Biochemist: Which surface of the target does this binder cover?

Structural biologist: A helix and its neighbouring loops on Treponema methylated-DNA--protein-cysteine methyltransferase, where hydrophobic side chains lie beside charged ones. All structures and effects here come from comparing computed predictions, with nothing measured.

Biochemist: The target sequence is: MVYEYFDSPIGKILIISDNSGLKELRFIKKESITNLAEQTQDNFTKAAQICKQAKEELQKYFEGRLKQFTVQLSPEGTNFQKSVWKELCKIPYGKTLSYKQIAENLNNPKSCRAVGNANGKNPIPIIIPCHRVICTGGKLGGFSAGLDRKRFLLYLEQKECQIELIPFVDNL

The starting minibinder, 74 residues long, is: MKGLTPFEQKMQKLLALFRILVREQDYPAKTVYKKLREKIKKEYEKAGKIDKFEIMEKEMEKDYKILEEEQKRR

Folding the sequences together gives this model.
Amino acid sequence: MVYEYFDSPIGKILIISDNSGLKELRFIKKESITNLAEQTQDNFTKAAQICKQAKEELQKYFEGRLKQFTVQLSPEGTNFQKSVWKELCKIPYGKTLSYKQIAENLNNPKSCRAVGNANGKNPIPIIIPCHRVICTGGKLGGFSAGLDRKRFLLYLEQKECQIELIPFVDNL
Amino acid sequence: MKGLTPFEQKMQKLLALFRILVREQDYPAKTVYKKLREKIKKEYEKAGKIDKFEIMEKEMEKDYKILEEEQKRR
Repeated sequence: MVYEYFDSPIGKILIISDNSGLKELRFIKKESITNLAEQTQDNFTKAAQICKQAKEELQKYFEGRLKQFTVQLSPEGTNFQKSVWKELCKIPYGKTLSYKQIAENLNNPKSCRAVGNANGKNPIPIIIPCHRVICTGGKLGGFSAGLDRKRFLLYLEQKECQIELIPFVDNL
Repeated sequence: MKGLTPFEQKMQKLLALFRILVREQDYPAKTVYKKLREKIKKEYEKAGKIDKFEIMEKEMEKDYKILEEEQKRR
């Protein structure tokens, strides 16, 4: 496994990959000085290139310059979870679907609760856009990294809501 | 989220950021409030909406008091 960090405006992100693809994005607190004793230093592996690409694409995304991620993904999960996460990846930037609509797209319209559970267990938030799934009627539902982050990401993706924040957070 | 103008959505994004920085990233509430309030005020000035900034300032102060109290209890 290769590890990398990205300092986003909404928190420090741990990026985790192997040679098959990006495995996980995890928000960590700024006071969590690396609890990972060692990182792989082999910058010539595919895993290291995947982490580098993810970091570059996240930078562009938070600057409003990237609407579609291209980094290779390889999340761990059940077949059902993976089918949900693949449907999430089809939701366009700046758009939302309901949990019910996701269940319908999977041809399993009675699976709405299970879809919500799988959405909440998404190991790669932002890049697998679980924040783009909301409740019927417009309520946010849940988000593993917290509802304020979900609100932030949804508003970030609205074209006229762009504002430069990385320098602002860096200067706190 | 629905029913907000694009400018209002931008401001709500900044309020969400305020809460994230304090609650999730443990930045001092006073520091974030002071700097973010000035940034938001400048956005209202740029948009020609400074007369409406008082409403936003009251919302920010409400959040600030809650966040500051939460930090003191940690």

Each round makes replacements in the best design so far, the reference. In the binder's first helix, Leu17 touches target Ile10, Phe152 and Leu165, and Leu21 touches target Val169 and Leu172. Weaker or stronger with L17P and L21Y?

Structural biologist: Far weaker, by prediction, with no reliable placement on the target. Proline may disrupt the helix, though the tyrosine could contribute too.

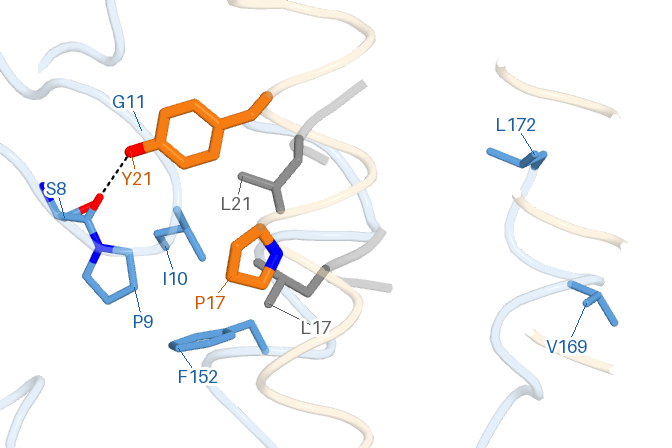
L17P and L21Y near target Ile10, Phe152 and Val169, with old side chains gray, new ones orange and target residues blue. Each close-up shows one of several predicted models, with close polar atoms joined by dashes; the text counts only contacts that most of the models share.

Biochemist: Binder Lys10 rests against target Cys161 and Ile163, and Glu24 against target Arg149. Do K10V and E24L damage the interface?

Structural biologist: Yes, predicted binding suffers. Val10 meets target Glu160 instead, and Leu24 touches target Ile10 and Arg149. Binder Leu4 and Gln9 both lose target Tyr155, which may account for the decline.

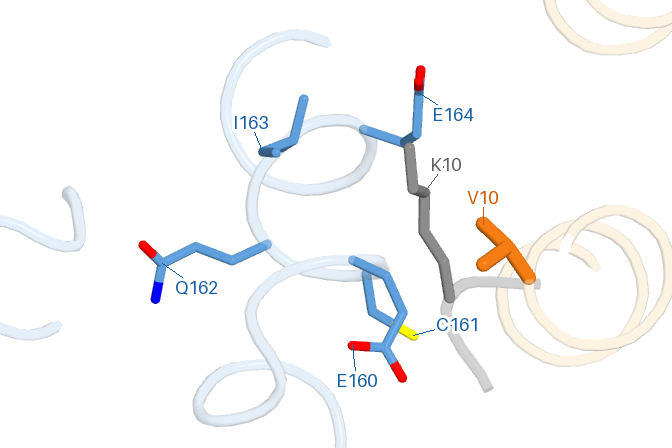
K10V beside target Glu160, Cys161 and Ile163.

Biochemist: Binder Lys13 lies against target Phe152, Tyr155 and Leu156 and hydrogen-bonds to the Cys161 backbone. Lys35, in the binder's second helix, touches target Phe168 and Leu172 and bonds to the Asn171 backbone. What is expected of K13W with K35Y?

Structural biologist: Probably greatly diminished binding, as no dependable complex is predicted. The rings may fit poorly where slender lysines reach backbone oxygens.

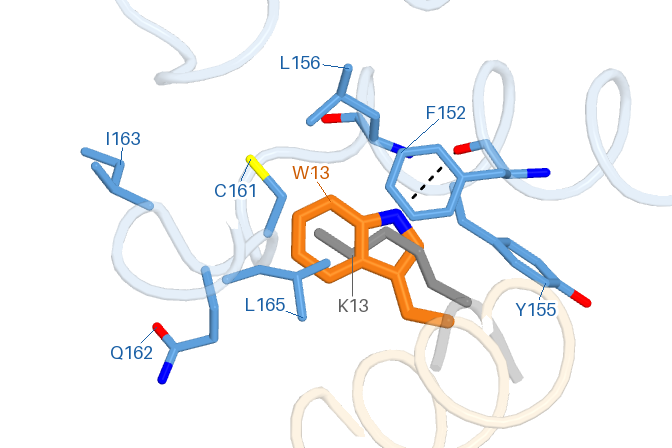
K13W among target Phe152, Tyr155 and Leu156.

Biochemist: Binder Ile20 contacts target Ile10, Asp148, Arg149 and Phe152, while Lys39 contacts target Ile163 and Phe168. Weaker or stronger with I20K and K39R?

Structural biologist: Much weaker in the prediction, which leaves the binder's position uncertain. I suspect the new charge in a partly hydrophobic site beside target Arg149, but neither replacement is tested alone.

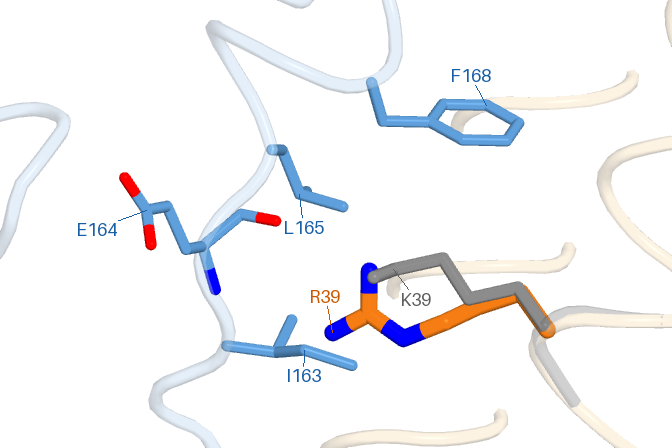
K39R overlaid on the earlier pose, near target Ile163 and Phe168.

Biochemist: Binder Arg23 forms a salt bridge with target Asp148, and Lys13 adjoins target Phe152. Can you tell me whether K13F with R23E harms the interface?

Structural biologist: Yes, binding is expected to suffer badly, and no convincing arrangement emerges. Glu23 may repel the aspartate, and the rigid Phe13 may crowd its site.

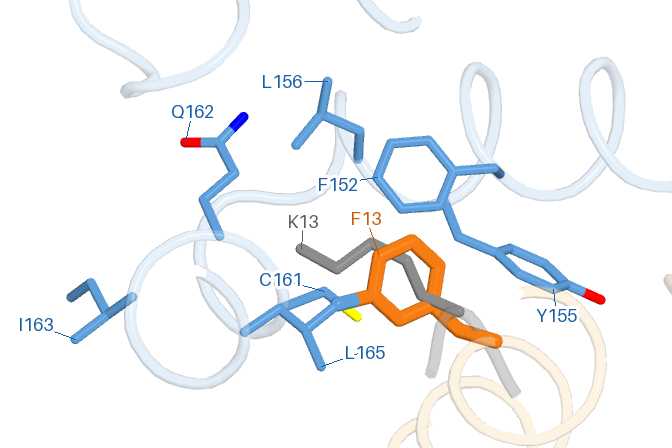
K13F beside target Phe152, Tyr155 and Cys161.

Biochemist: Binder Arg19 also pairs with target Asp148, close to the like-charged Arg151. Binder Gln25 touches target Gly11 and hydrogen-bonds to the Lys12 backbone. What outcome is expected from R19K and Q25T?

Structural biologist: A steep fall in predicted binding, without a trustworthy pose. Lysine keeps the charge, so arginine's shape or glutamine's reach may matter.

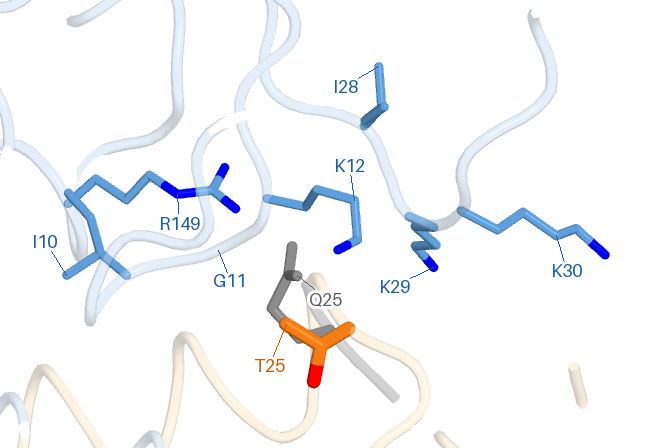
Q25T near target Gly11, Lys12 and Ile28.

Biochemist: Binder Gln9 touches target Tyr155 and Cys161, and Glu24 touches target Arg149. Weaker or stronger with Q9M and E24D?

Structural biologist: Stronger, as modelled, so both enter the reference. Met9 and Asp24 keep the same partners, while binder Ala16 loses target Phe152. Methionine may suit its aromatic and sulfur-bearing neighbours better, but the contacts don't establish why the pair helps.

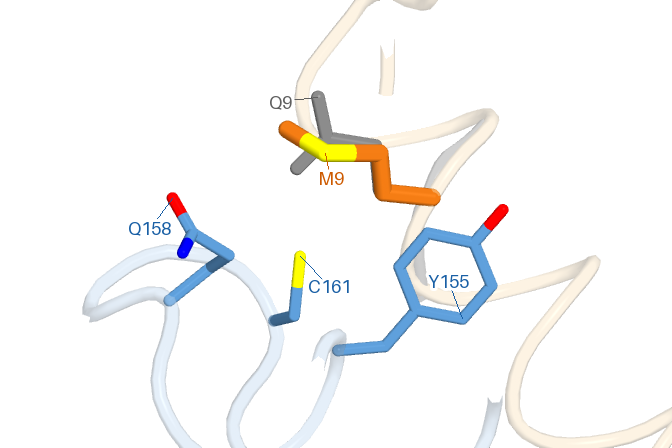
Q9M beside target Tyr155, Gln158 and Cys161.

Biochemist: In this reference, binder Lys2, in the opening loop, hydrogen-bonds to the backbone of target Gly137, as Lys13 does to that of Cys161. Do K2G and K13M damage the interface?

Structural biologist: Yes, modelled binding declines. Both bonds disappear and Gly2 has no lasting partner, though Met13 still touches target Phe152, Tyr155 and Leu156. The binder shifts, and its Leu14 and Leu17 lose target Leu165. Those losses may outweigh gains such as a salt bridge from Asp24 to target Arg149.

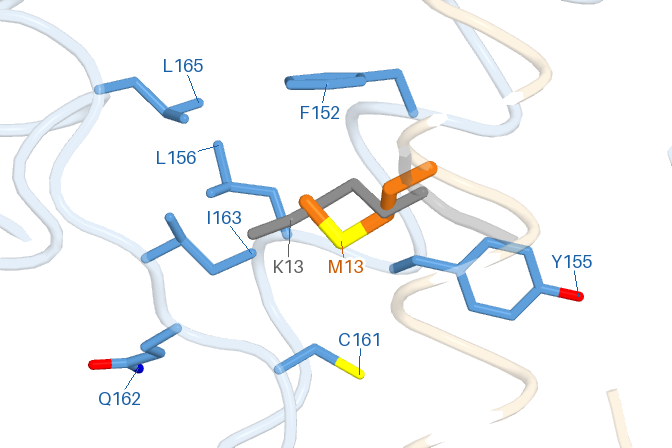
K13M among target Phe152, Tyr155 and Leu156.

Biochemist: Binder Ala16 now sits against target Asp148, and Lys39 against target Ile163, Leu165 and Phe168. What should we expect from A16Y and K39Y?

Structural biologist: Much poorer predicted binding. Tyr16 reaches target Arg151 and Tyr155, but Tyr39 only grazes Phe168, and binder Leu14, Leu21 and Glu43 lose contacts. The added bulk may keep the helices from settling.

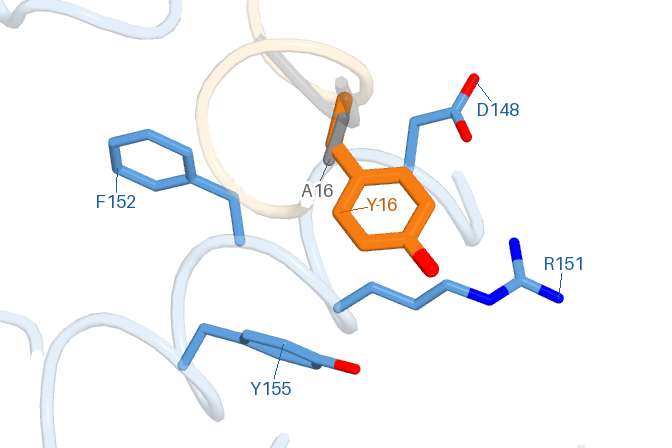
A16Y near target Asp148, Arg151 and Tyr155.

Biochemist: Binder Met9 contacts target Tyr155 and Cys161, and Leu36 contacts target Phe168. Weaker or stronger with M9R and L36E?

Structural biologist: Far weaker, the prediction suggests, with no clear binding position. Both replacements put charge into hydrophobic contacts, which is plausibly costly.

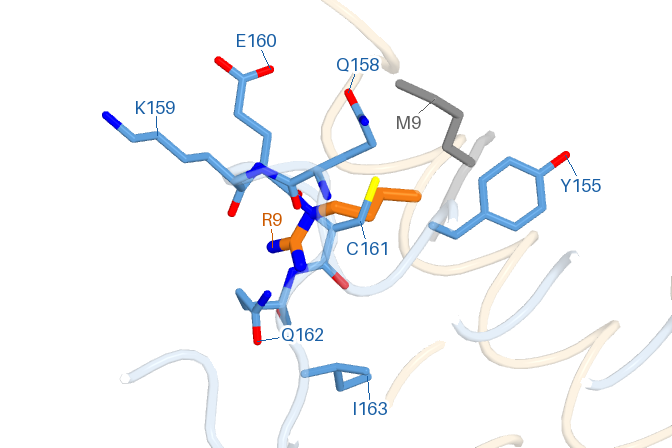
M9R superimposed on the earlier pose, near target Tyr155 and Cys161.

Biochemist: Back to binder Lys13, bonded to target Cys161, and Arg19, paired with target Asp148. Would K13E and R19Q hurt the interface?

Structural biologist: Yes, predicted binding suffers severely, and the complex becomes uncertain. Glutamate cannot donate that hydrogen bond and glutamine cannot form a salt bridge, so either could be responsible.

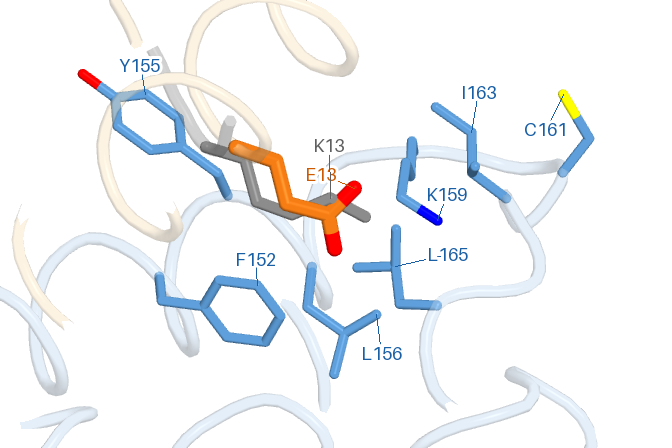
K13E near target Phe152, Leu156 and Cys161.

Biochemist: What is the expected result of R19I and K35Y, where the arginine meets target Asp148 and the lysine meets target Phe168, Asn171 and Leu172?

Structural biologist: Binding is expected to drop sharply, with no credible placement. The likely cost is removing the salt bridge, the backbone hydrogen bond, or both.

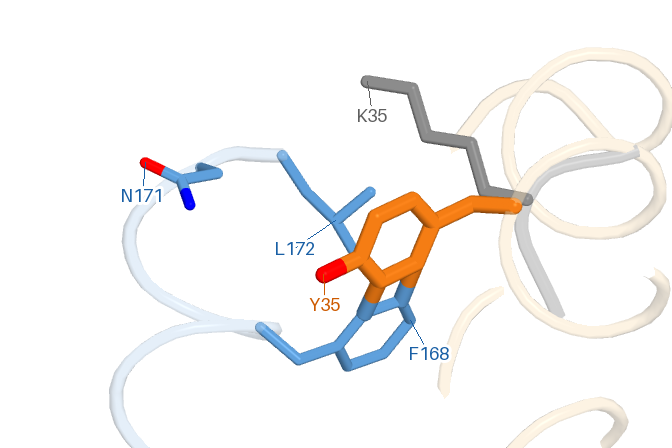
K35Y beside target Phe168, Asn171 and Leu172.

Biochemist: Leu4, in the binder's opening loop, leans on target Tyr155, and Arg19 still pairs with target Asp148. Weaker or stronger with L4F and R19I?

Structural biologist: Predicted to be far weaker, again without a settled pose. Isoleucine offers the aspartate no charged partner, a plausible cause, although Phe4 may share the blame.

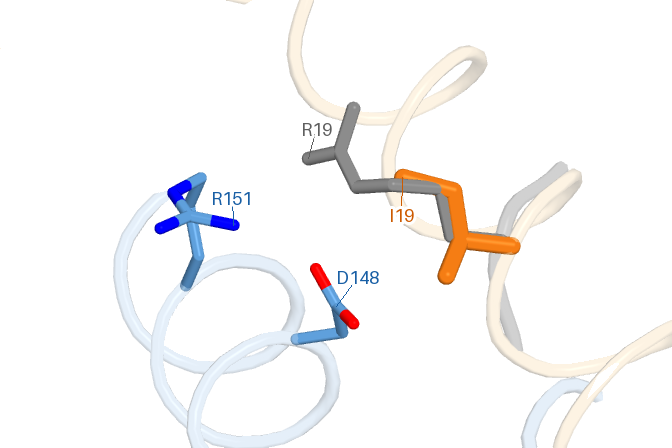
R19I near target Asp148 and Arg151.

Biochemist: With binder Leu4 on target Tyr155, and Leu21 on target Val169 and Leu172, does combining L4F and L21Y damage the interface?

Structural biologist: Yes, computed binding suffers greatly. Tyr21 keeps Val169 and hydrogen-bonds to the backbone of target Pro9, but Phe4 only brushes Tyr155, and binder Leu14 and Leu17 lose target Leu165. The new bond apparently cannot repay the disturbed packing.

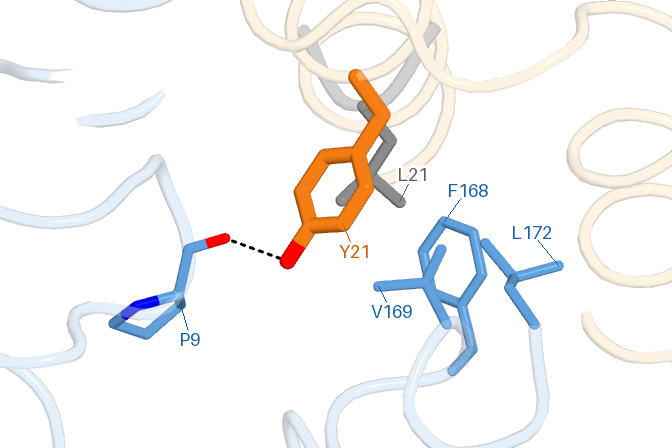
L21Y among target Pro9, Val169 and Leu172.

Biochemist: Binder Lys10 contacts target Cys161 and Ile163, while Val32, in the second helix, just skims target Leu172. What is expected with K10Q and V32D?

Structural biologist: Greatly diminished binding in the prediction, and a different pose. Neither new residue holds a contact with the target. Losing the lysine's packing, or placing an acid near a leucine, may favor the move.

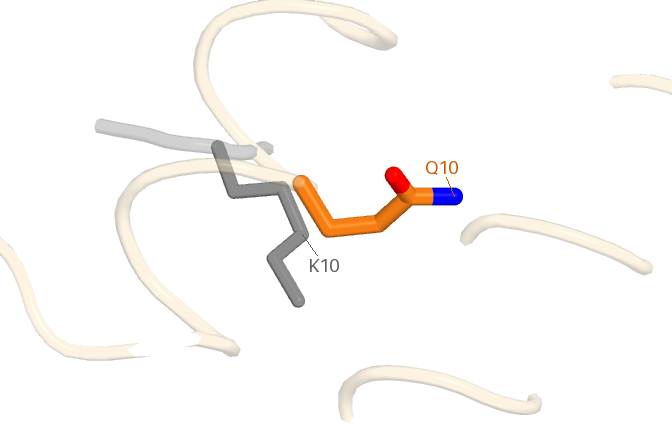
K10Q, with the old binder laid onto the new pose.

Biochemist: Binder Lys10 touches target Cys161 and Ile163, and Lys13 lies along the target helix while bonding to Cys161. Weaker or stronger with K10R and K13M?

Structural biologist: Stronger, by prediction, and both join the reference. Arg10 touches target Ile163, and Met13 keeps target Phe152, Tyr155 and Leu156 without the hydrogen bond. Binder Met9 gains target Gln158, Leu17 trades target Phe152 for Ile10, and Asp24 forms a salt bridge with target Arg149, although binder Leu14 and Leu21 lose some packing. K13M fares worse alongside K2G, so its value seems to depend on the accompanying replacement.

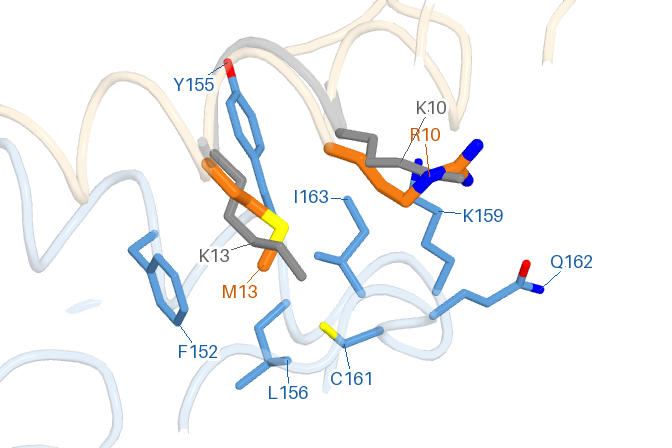
K10R and K13M near target Phe152, Tyr155 and Ile163.

Biochemist: Lys34 and Lys72, in the binder's second and third helices, have no persistent target partners. Do K34E and K72R harm the interface?

Structural biologist: Yes, predicted binding falls steeply. Neither new residue engages the target, yet the binder shifts, with Leu14 losing target Ile163 and Leu17 losing target Leu165 as other contacts form. The contacts at the replaced positions don't explain this.

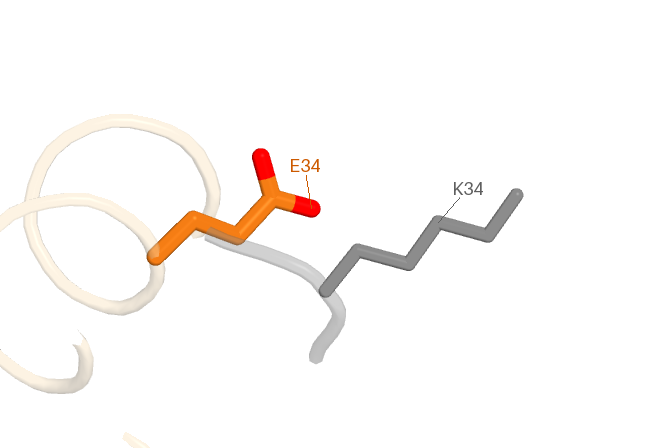
K34E, with the old binder superimposed on the new pose.

Biochemist: Binder Leu14 rests on target Ile163, and Arg19 bridges to target Asp148. What is the expected outcome of L14I and R19F?

Structural biologist: Much weaker modelled binding. Ile14 keeps its partner, whereas Phe19 hardly reaches Asp148, making the lost salt bridge the likelier cause.

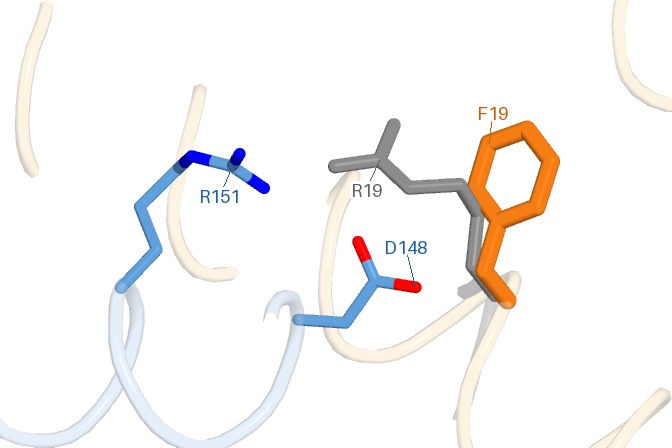
R19F beside target Asp148 and Arg151.

Biochemist: Which design is best overall?

Structural biologist: The one carrying Q9M, K10R, K13M and E24D. It is predicted to bind far better than the start, with a confidently modelled interface. Its sequence is: MKGLTPFEMRMQMLLALFRILVRDQDYPAKTVYKKLREKIKKEYEKAGKIDKFEIMEKEMEKDYKILEEEQKRR

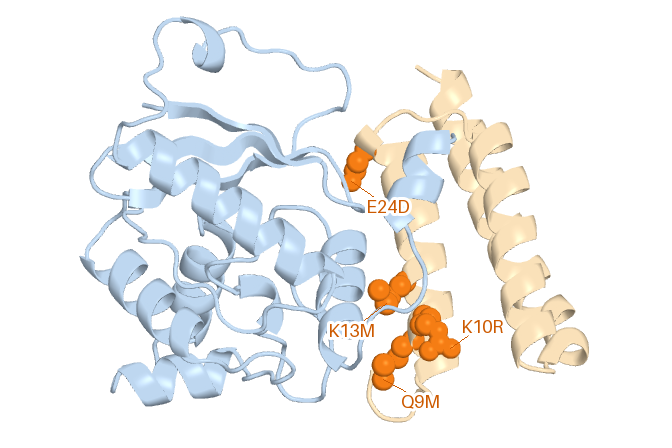
The final complex, with the target pale blue, the binder pale orange and the side chains that differ from the start as orange spheres.

Biochemist: So what does this target want from a binder?

Structural biologist: The predictions favor a first helix that presents flexible or aliphatic hydrophobic side chains. Met9 and Met13 gather around target Tyr155, while Leu14, Leu17 and Ile20 cover target Ile163, Leu165 and Ile10. At binder position 10, they favor a long, positive side chain against target Ile163.

They also favor matched charges: binder Arg19 and Arg23 against target Asp148, Asp24 against target Arg149, and Asp26 against target Lys29. Every variant lacking Arg19 fares far worse, even with lysine there. Binder Gln25 and Lys35 supply hydrogen bonds to the target backbone, and Lys35, Leu36 and Lys39 in the second helix surround target Phe168.

The predictions disfavor proline in the first helix, new charges at hydrophobic binder positions such as 20 and 36, and aromatic replacements at 4, 13, 16, 19, 21, 35 and 39. Because the replacements all come in pairs, each preference for a single position remains an inference.